Some protein surfaces offer a binder two very different things side by side, and this is one of them. A helical stretch near the end of the chain bristles with glutamates, while a loop near its beginning is largely greasy. An antibody that sits across both needs positive charge for one and nonpolar surface for the other, without putting either in the wrong place. The target is an FHA domain-containing protein from the fungus Peniophora; FHA domains are best known for recognizing phosphothreonine. Nothing here was measured at the bench: structures and effects on binding alike are computed.

Target, FHA domain-containing protein: MAFRRFNGIPHALLYAAFVPVASDLGLPGFDLLMPQKEFTVGRAEHNDIVIRGAHISEEHCKLVWNAEKKKMFVEWLPTTNGTWIMNERYECHRLKEGESYPLIRGEISFGPSVRRYNTPSGPDDYRYSFHVYSEHEMEEQLEPYELAERKKARARFKTARL

Starting antibody, heavy and light variable domains: VH: QVQLVESGGGLVKPGGSLRLSCAASGFLLSNSKMNWVRQAPGKGLEWVGRIRPKTFGSTTDHAAPVKGRFAISRDDSENTLYLQMNSLKTEDTAVYYCTTKPLKIGSSGFQVVDVWGQGTMVTVSS VL: DIQMTQSPSSLSASVGDRVTITCRAGQSVKSRLNWYQQKPGKAPKLLIYAADTLQSGVPSRFSGSGSGTDFTLTISSLQREDFATYYCQQYYGGWSFGGGTKVEIK

Predicted complex (target, then binder):
């Protein structure tokens, strides 16, 4: 049984997610949970975020949540096909060697270059949208009991800042 | 495609028992807050109870009229929800629905999906 | 269980009429209030959630308002397909439904 990106109730530790733009590759979404702020991305099974595709390098990039700036940063690793990030002008920026680049528009491709924003998907479309969930968004989904349980679960990570 | 299908309804005498099933497809019950709602013939909708997702301990709550008589459970391996009804009364006669509002996680936040089964009829009569 | 009082219990209206249905909660449910439409022999259909947010695919003639204890569903120009029974439902603590409002053709 294959379940698509339909979740019932938000996980108590959820703070952000990556959602695939294209549906025809069957790519999984990724929920980011406290307290983890750093994530490896790649085709290899030892990565925190595993994307199984021929165009994805074994060790593709690293994602680092910066709590002070409230932004996700993408850190460069050597790749065959590059990592492309949509900039403020809706232009694709290829991540350069040694670079740490913010997800300003929340769109990233872990494979071949992003062709166009809102373009229909194709067989090599590894684009994801990134979203950070506000406290307001969570409060609208949870009953008072569930909010209290979420607060308790998150309190275990006193040093984690989001 | 997201779907819920109820089964197990029928005729039962007062004091009897019956177990309803709700088979889910297109999403995981273990991640969902699942509800039972009933509707007596010609009457309004009435909440029966719910089960919370696994990450909230699969806790259950029941409406006052059925508390202690009805029990909600879930089989995660079969992706199936159950309603065990004991000590049935004539006022329990209704169409029983399973329903949920799973969230679709998108780039702009949460989007509500509204899912209802077709219902299964339970008649409690002498 | 939070009591929900819905009025009127029924009304008769013509195509094109503006219809208003009210719902009162016995305690504050903040904005955690749904509105449903139900036609005979069918499961309910969600129209509005979070008191005022229109569900995808629902016509813009439907609107909801209110917060706390007092809520209103409005149909700005009634259509033939809108003759149905309408229910409010709180989801602040457990679920509970209003008694329903049957909208009939005049």
């Amino acid at each position: 049984m294959a379940f698509r990106r339909f979740n019932g109730i938000p996980h108590a530790l959820l703070y952000a997610a990556f959602v695939p733009v294209a549906s025809d590759l069957g790519l999984p979404g990724f929920d980011l949970l406290m307290p983890q702020k750093e994530f490896t991305v790649g085709r290899a099974e030892h990565n925190d975020i595993v994307i199984r595709g021929a165009h994805i390098s074994e060790e593709h990039c690293k994602l680092v949540w910066n709590a002070e700036k409230k932004k996700m940063f993408v850190e460069w690793l050597p790749t065959t096909n590059g990592t492309w990030i949509m900039n403020e002008r809706y232009e694709c920026h290829r991540l350069k060697e040694g670079e740490s680049y913010p997800l300003i528009r929340g769109e990233i491709s872990f494979g071949p270059s992003v062709r166009r924003y809102n373009t229909p998907s194709g067989p090599d479309d590894y684009r994801y949208s990134f979203h950070v969930y506000s406290e307001h968004e969570m409060e609208e989904q949870l009953e008072p009991y569930e909010l209290a349980e979420r607060k308790k679960a998150r309190a275990r990570f006193k040093t984690a800042r989001l | 495609q997201v779907q819920l299908v109820e089964s197990g309804g029928g005729l039962v005498k007062p004091g009897g028992s019956l177990r309803l099933s709700c088979a889910a497809s297109g999403f995981l019950l273990s991640n969902s807050k699942m509800n039972w709602v009933r509707q007596a013939p010609g009457k309004g909708l009435e909440w029966v109870g719910r089960i919370r997702p696994k990450t909230f301990g699969s806790t259950t709550d029941h409406a006052a009229p059925v508390k202690g008589r009805f029990a909600i459970s879930r089989d995660d391996s079969e992706n199936t929800l159950y309603l065990q009804m004991n000590s049935l009364k004539t006022e329990d006669t209704a169409v029983y629905y399973c329903t949920t509002k799973p969230l679709k996680i998108g780039s702009s936040g949460f989007q509500v999906v509204d899912v209802w089964g077709q219902g299964t009829m339970v008649t409690v009569s002498s | 269980d939070i009591q929900m009082t819905q009025s009127p219990s029924s009304l008769s209206a013509s195509v094109g009429d503006r219809v208003t249905i009210t719902c009162r909660a016995g305690q504050s449910v903040k904005s955690r209030l749904n509105w449903y439409q139900q036609k005979p022999g069918k499961a309910p259909k969600l129209l509005i959630y979070a008191a005022d947010t229109l569900q995808s695919g629902v016509p813009s003639r439907f609107s909801g308002s209110g917060s706390g204890t007092d809520f209103t569903l409005t149909i700005s120009s009634l259509q033939r397909e809108d003759f149905a029974t309408y229910y409010c439902q709180q989801y602040y603590g457990g679920w509970s439904f209003g008694g329903g409002t049957k909208v009939e053709i005049k």

Residues are numbered sequentially along each chain. In the starting model, heavy K33, R50 and R52 formed salt bridges with target glutamates E143 and E146. Heavy F56 lay against I9, E146 and E149, and heavy L103 and F110 covered P10 and Q141. The light chain added R32, which hydrogen-bonded to the backbone of E139 and L142, and Y92, which rested on P144. Each mutant below was compared with the working design, meaning the best one up to that point.

## Heavy F56D

F56D against the FHA protein was predicted to be unfavorable, by a wide margin, and the starting antibody remained the working design. F56 sits in CDR-H2, where its ring touched target I9, E146 and E149. For the mutant, the model could not place D56 reliably, so there were no new contacts to read. The likely problem is that a charged aspartate has no aromatic surface to offer in exchange for phenylalanine's.

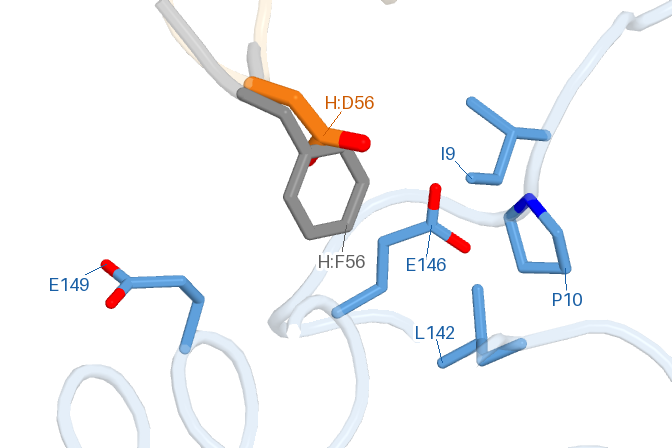
Heavy F56 (gray) changed to D56 (orange), laid onto the starting design's pose, with target I9, P10, L142, E146 and E149 in blue. Only one of the repeated predictions is pictured each time, with dashes for its possible hydrogen bonds; the description keeps to bonds found in a majority of the models.

## Heavy G106T

Probably, G106T left the antibody binding the target more tightly; that was the prediction, and this mutant became the working design. Position 106 is in CDR-H3. The glycine had only grazed target V19, while T106 came near V19, H131 and Y133, though still lightly. Elsewhere, heavy F56 gained contact with Y145, but heavy R52 lost its salt bridges with E143 and E146. The threonine's extra side chain may help fill space here, but the contacts do not clearly explain the gain.

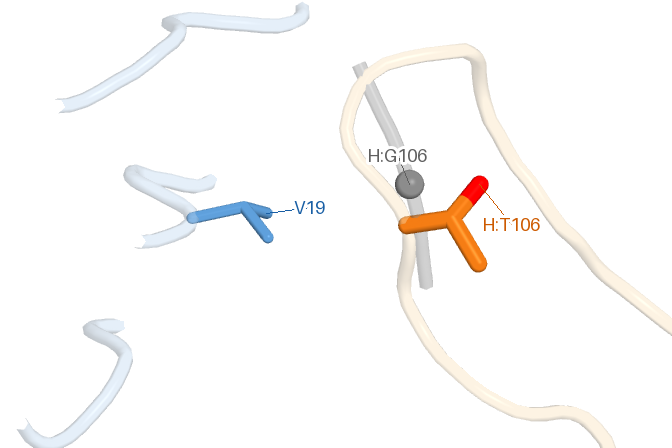
Heavy G106 changed to T106, beside target V19.

## Heavy L103F/I105V

With L103F/I105V in place, the working design was still expected to be the better binder, so neither change was kept. Both residues are in CDR-H3. L103 had paired backbone to backbone with target N7 and G8 and packed against P10 and Q141. F103 kept the pairing with N7 only, and its ring moved over G8, I9 and P10, leaving Q141. V105 settled on V19 and Y133, where I105 had made only loose contacts. The lost pairing with G8 may have mattered, but the two changes were not tested apart.

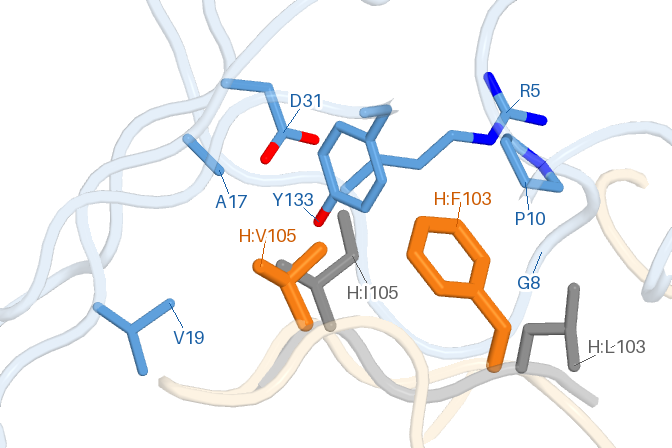
Heavy L103F and I105V, with target R5, G8, P10, A17, V19, D31 and Y133.

## Heavy F56K

Within the antibody, the F56K change was predicted to decrease affinity for the target, and by a lot; the working design stood. F56 now touched I9, Y145, E146 and E149. Lysine carries the opposite charge to aspartate and might have suited the two glutamates, yet K56 had no dependable placement either. With both charges failing here, the shared loss of the aromatic ring is the simpler explanation.

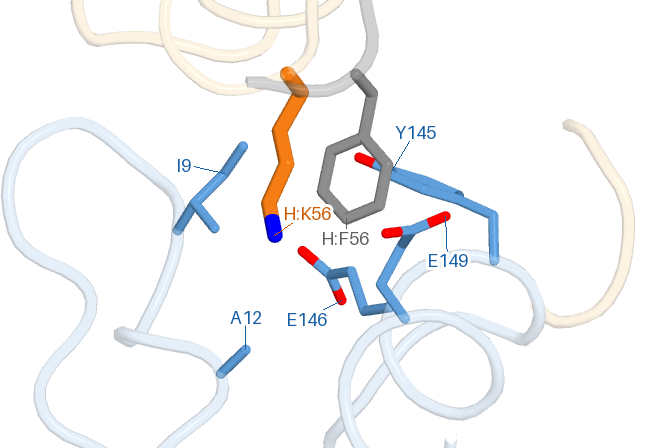
Heavy F56 changed to K56, with target I9, A12, Y145, E146 and E149.

## Heavy R50V/K104L

R50V/K104L against the target was predicted to be strongly unfavorable, and the mutant was dropped. R50, in CDR-H2, had formed a salt bridge with target E143; K104, in CDR-H3, had lain against F6. Neither replacement could be positioned with confidence. Valine has no charge with which to answer E143, which may account for part of the loss, but the pair does not show how much belongs to each change.

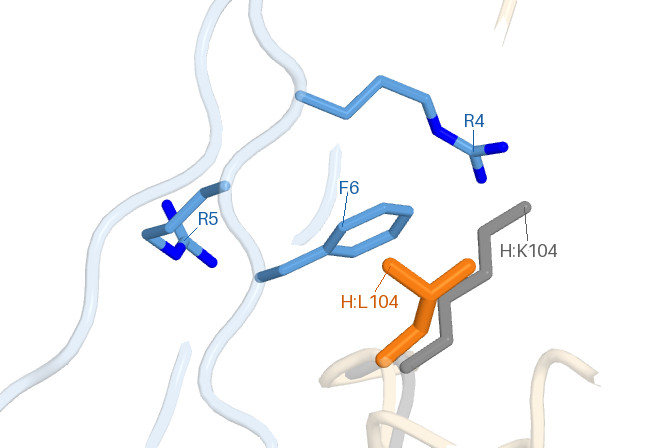
Heavy K104 changed to L104, with target R4, R5 and F6.

## Heavy P102L/K104F

Probably, P102L/K104F left the antibody binding far less tightly, according to the prediction, and the working design was unchanged. These CDR-H3 neighbors had both rested against target F6. On paper, two larger nonpolar side chains might seem to suit a phenylalanine, but the model gave no trustworthy position for either. The contacts therefore offer no reason for the result, and the blame cannot be divided between the two changes.

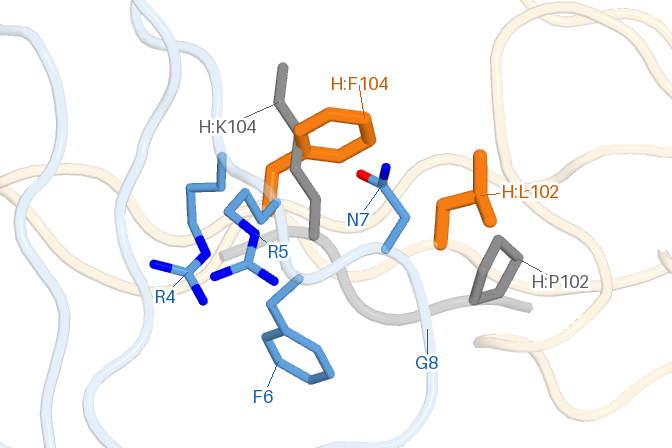
Heavy P102L and K104F, with target R4, R5, F6, N7 and G8.

## Heavy K33L

With K33L in place, the working design was predicted to be much the better binder, and it was retained. K33, in CDR-H1, had formed salt bridges with target E143 and E146 while also lying against I9 and E146. The mutant's L33 could not be placed reliably. Leucine could still meet I9, but it carries no charge, so the likely cost is the lost attraction to the two glutamates.

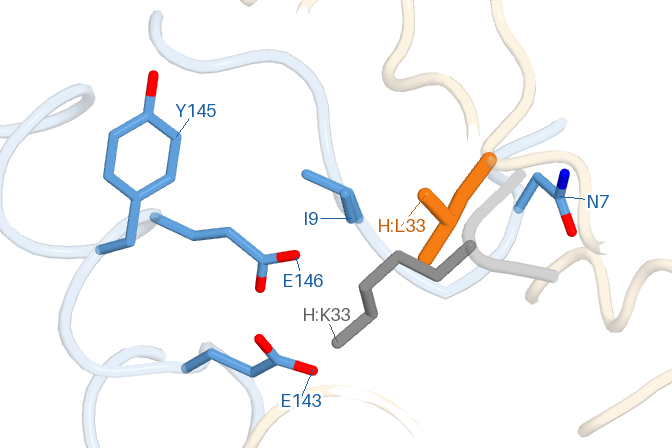
Heavy K33 changed to L33, with target N7, I9, E143, Y145 and E146.

## Heavy V113I

Within the antibody, the V113I change was predicted not to alter affinity appreciably, and the working design was left as it was. V113 lies late in CDR-H3 and had touched target F6. I113, only slightly larger, kept no steady contact with the target. Since losing that contact made little predicted difference, it was probably contributing little.

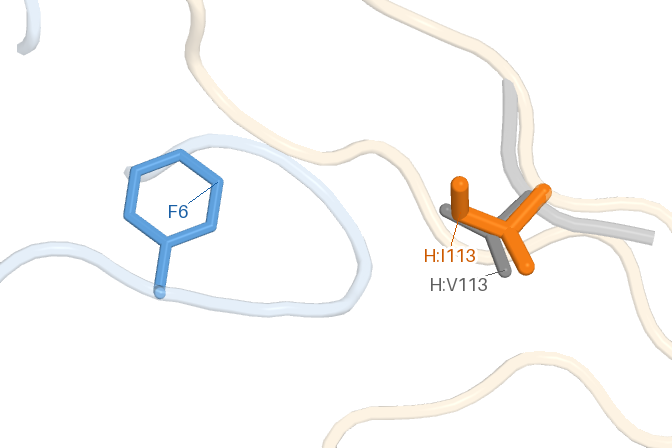
Heavy V113 changed to I113, beside target F6.

## Heavy R52P

R52P against the target was predicted to be highly unfavorable, and the change was not carried forward. In the working design, this CDR-H2 arginine no longer held its salt bridges but still lay along target Y145. P52 had no confident placement. Proline is shorter and uncharged, so it probably cannot replace arginine's reach and charge in this acidic neighborhood, although a single contact with Y145 hardly accounts for so large a loss.

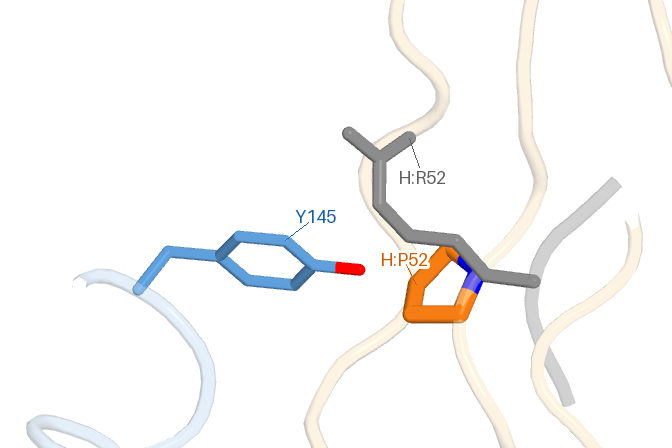
Heavy R52 changed to P52, beside target Y145.

## Heavy F56R/P102L

Probably, F56R/P102L left the antibody binding much less tightly, again as a prediction, and the working design held its place. F56 had covered I9, Y145, E146 and E149 on the target, and P102 had touched F6. Neither R56 nor L102 could be located with confidence. Arginine is long and positive, but like lysine it lacks an aromatic ring. That fits the other results at position 56, though P102L came along and its share is unknown.

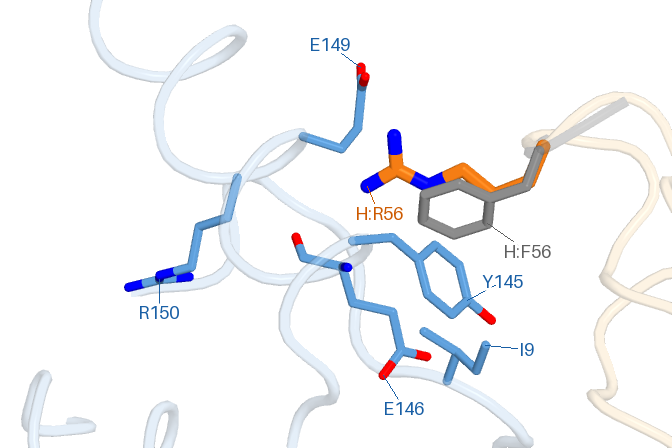
Heavy F56 changed to R56, laid onto the earlier design's pose, with target I9, Y145, E146, E149 and R150.

## Light Y91V

With Y91V in place, the working design was expected to be far the better binder, so the tyrosine stayed. Light Y91, in CDR-L3, had only brushed target E140, Q141 and E143, and V91 had no reliable position. Valine lacks both the ring and the polar hydroxyl of tyrosine, which may matter beside these polar residues. Even so, such light contacts do not explain the size of the predicted drop.

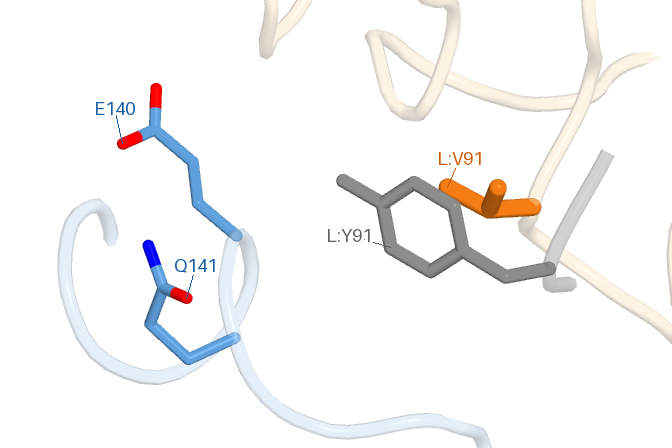
Light Y91 changed to V91, with target E140 and Q141.

## Light Y91P

Within the antibody, the Y91P change was predicted to decrease affinity for the target severely, and the working design remained. The starting point was the same: a light-chain tyrosine lightly touching E140, Q141 and E143. P91 could not be placed dependably. Proline, like valine, gives up the ring and the hydroxyl, so the same cautious reading applies: something about tyrosine seems to be needed here, beyond what its contacts reveal.

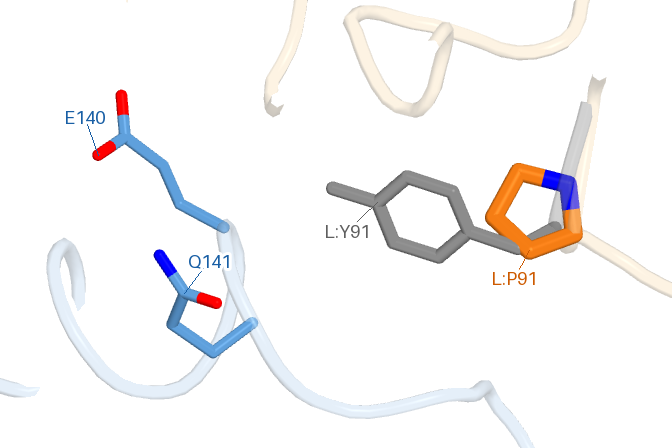
Light Y91 changed to P91, laid onto the earlier design's pose, with target E140 and Q141.

## Heavy F56D/P102L

F56D/P102L against the target was predicted to be very unfavorable, and neither change was adopted. F56 still covered I9, Y145, E146 and E149 beforehand, and P102 still touched F6; afterward, neither new residue had a credible placement. F56D had been predicted to be damaging by itself in the starting antibody, so losing the ring is probably enough to explain much of this result. What P102L added cannot be told.

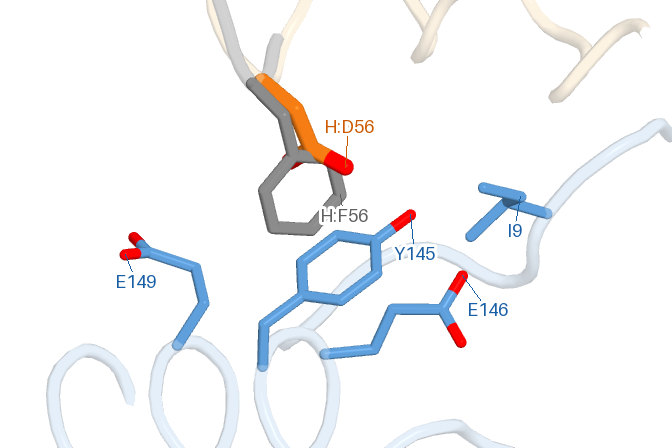
Heavy F56 changed to D56, laid onto the earlier design's pose, with target I9, Y145, E146 and E149.

## Heavy F27L/light Y49R

Probably, heavy F27L/light Y49R left the antibody binding more tightly; on that prediction, the mutant became the new working design. Heavy F27, in CDR-H1, had only skimmed target F6, whereas L27 packed against N7. Light Y49, a framework residue, had hovered near Q141, whereas R49 formed a salt bridge with E140. Heavy R52 also regained its salt bridges with E143 and E146, while heavy V2 lost F6, K33 lost its packing on E146, and F56 lost Y145. Opposite charges at R49 and E140 plausibly helped, but the two changes were made together.

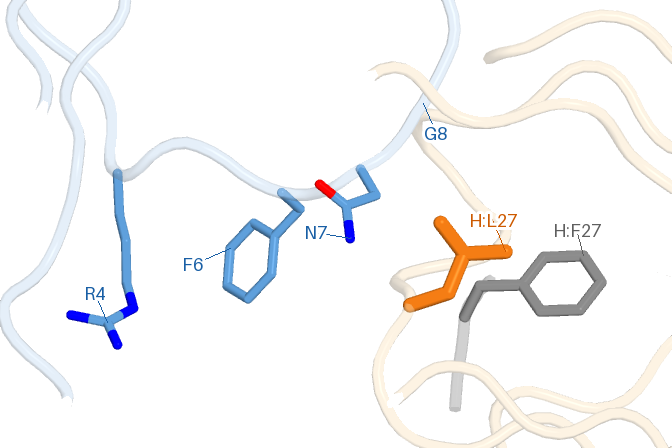
Heavy F27 changed to L27, with target R4, F6, N7 and G8.

## Heavy L27V/R50K

With L27V/R50K in place, the working design was predicted to remain the better binder, and it was kept. V27, shorter than leucine, only grazed target N7. K50 preserved the salt bridge with E143, as its matching positive charge would allow. On the light chain, G94 lost a hydrogen bond from its backbone to E143. The weaker contact at position 27 may have contributed, but the pair leaves the cause open.

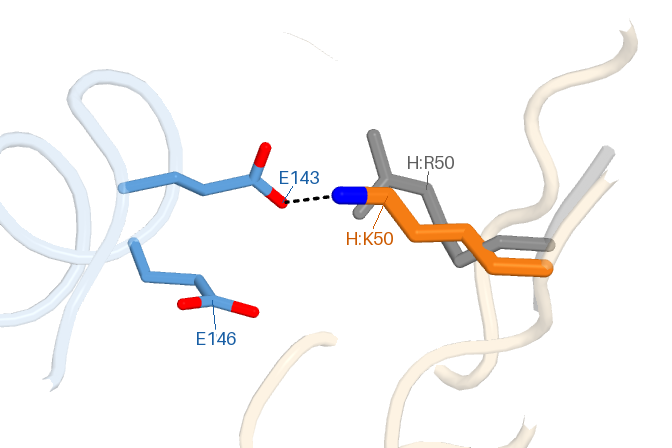
Heavy R50 changed to K50, with target E143 and E146.

## Heavy L28I/P102L

Within the antibody, the L28I/P102L change was predicted to increase affinity for the target, and the mutant became the working design. I28, in CDR-H1, came lightly against I9, where L28 had made no steady contact. P102 had packed on N7; L102 packed on both N7 and I9. The whole pose shifted too: heavy K33 gained a hydrogen bond to the backbone of Q141 and packed on E146 but left I9, while R52 gained a hydrogen bond to Y145 and lost its salt bridge with E143. The added nonpolar contact with I9 may have helped, though neither change was isolated.

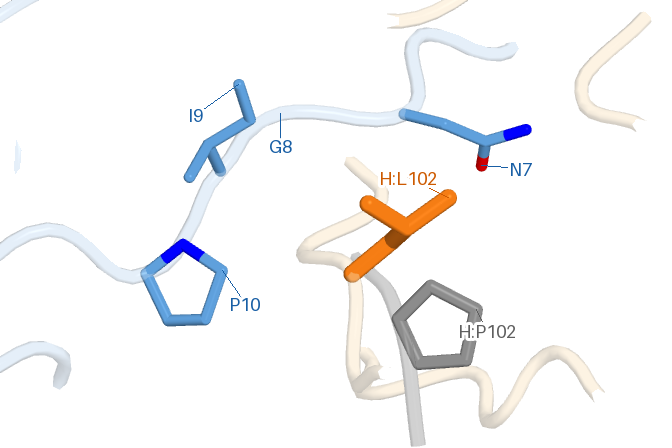
Heavy P102 changed to L102, with target N7, G8, I9 and P10.

## The final design

The last working design was also the best overall, and it was predicted to bind far better than the starting antibody. It carries heavy F27L, L28I, P102L and G106T, and light Y49R. Confidence in its modeled interface is moderate.

Final antibody, heavy and light variable domains: VH: QVQLVESGGGLVKPGGSLRLSCAASGLILSNSKMNWVRQAPGKGLEWVGRIRPKTFGSTTDHAAPVKGRFAISRDDSENTLYLQMNSLKTEDTAVYYCTTKLLKITSSGFQVVDVWGQGTMVTVSS VL: DIQMTQSPSSLSASVGDRVTITCRAGQSVKSRLNWYQQKPGKAPKLLIRAADTLQSGVPSRFSGSGSGTDFTLTISSLQREDFATYYCQQYYGGWSFGGGTKVEIK

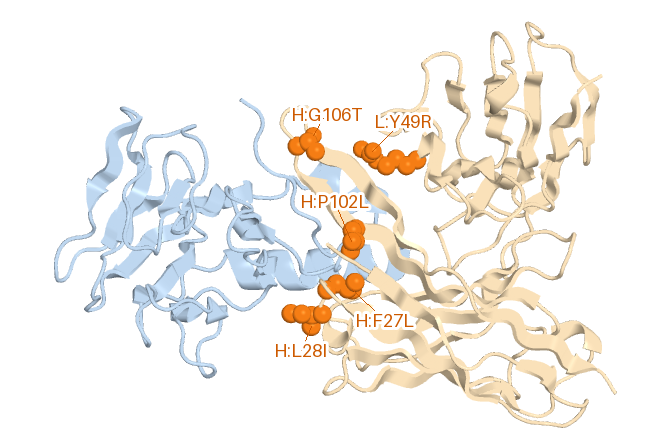
The whole final complex, with the target in pale blue, the antibody in pale orange and the side chains that differ from the start as orange spheres.

## What this target wants from a binder

The predictions favor positive charge facing the glutamates. On the heavy chain, K33 pairs with E146 and R50 with E143, while R52 reaches Y145. Replacing K33 with leucine or R52 with proline was predicted to be very costly. At position 50, lysine kept the salt bridge but came with a second change in a weaker mutant, so arginine is the safer choice rather than a proven need. Light R49 adds a salt bridge with E140, although its benefit was never separated from that of heavy F27L.

Heavy position 56 favors a phenylalanine, which in the final model covers A12, Y145 and E149. Aspartate and lysine each failed there alone, and arginine failed alongside P102L, so charge of either sign looks like a poor substitute. Light position 91 favors tyrosine over valine or proline.

CDR-H3 favors nonpolar residues against the early loop and its surroundings: L102 on N7 and I9, L103 on G8 and P10, I105 on H131 and Y133. Leucine at 102 appeared in both failed and successful mutants, so its value seems to depend on its partners or on the rest of the design. Threonine at 106 was favored on its own, while valine and isoleucine at 113 look interchangeable. The things to avoid are losing the positive charge at 33, losing the aromatic ring at 56, and putting valine or proline at light 91.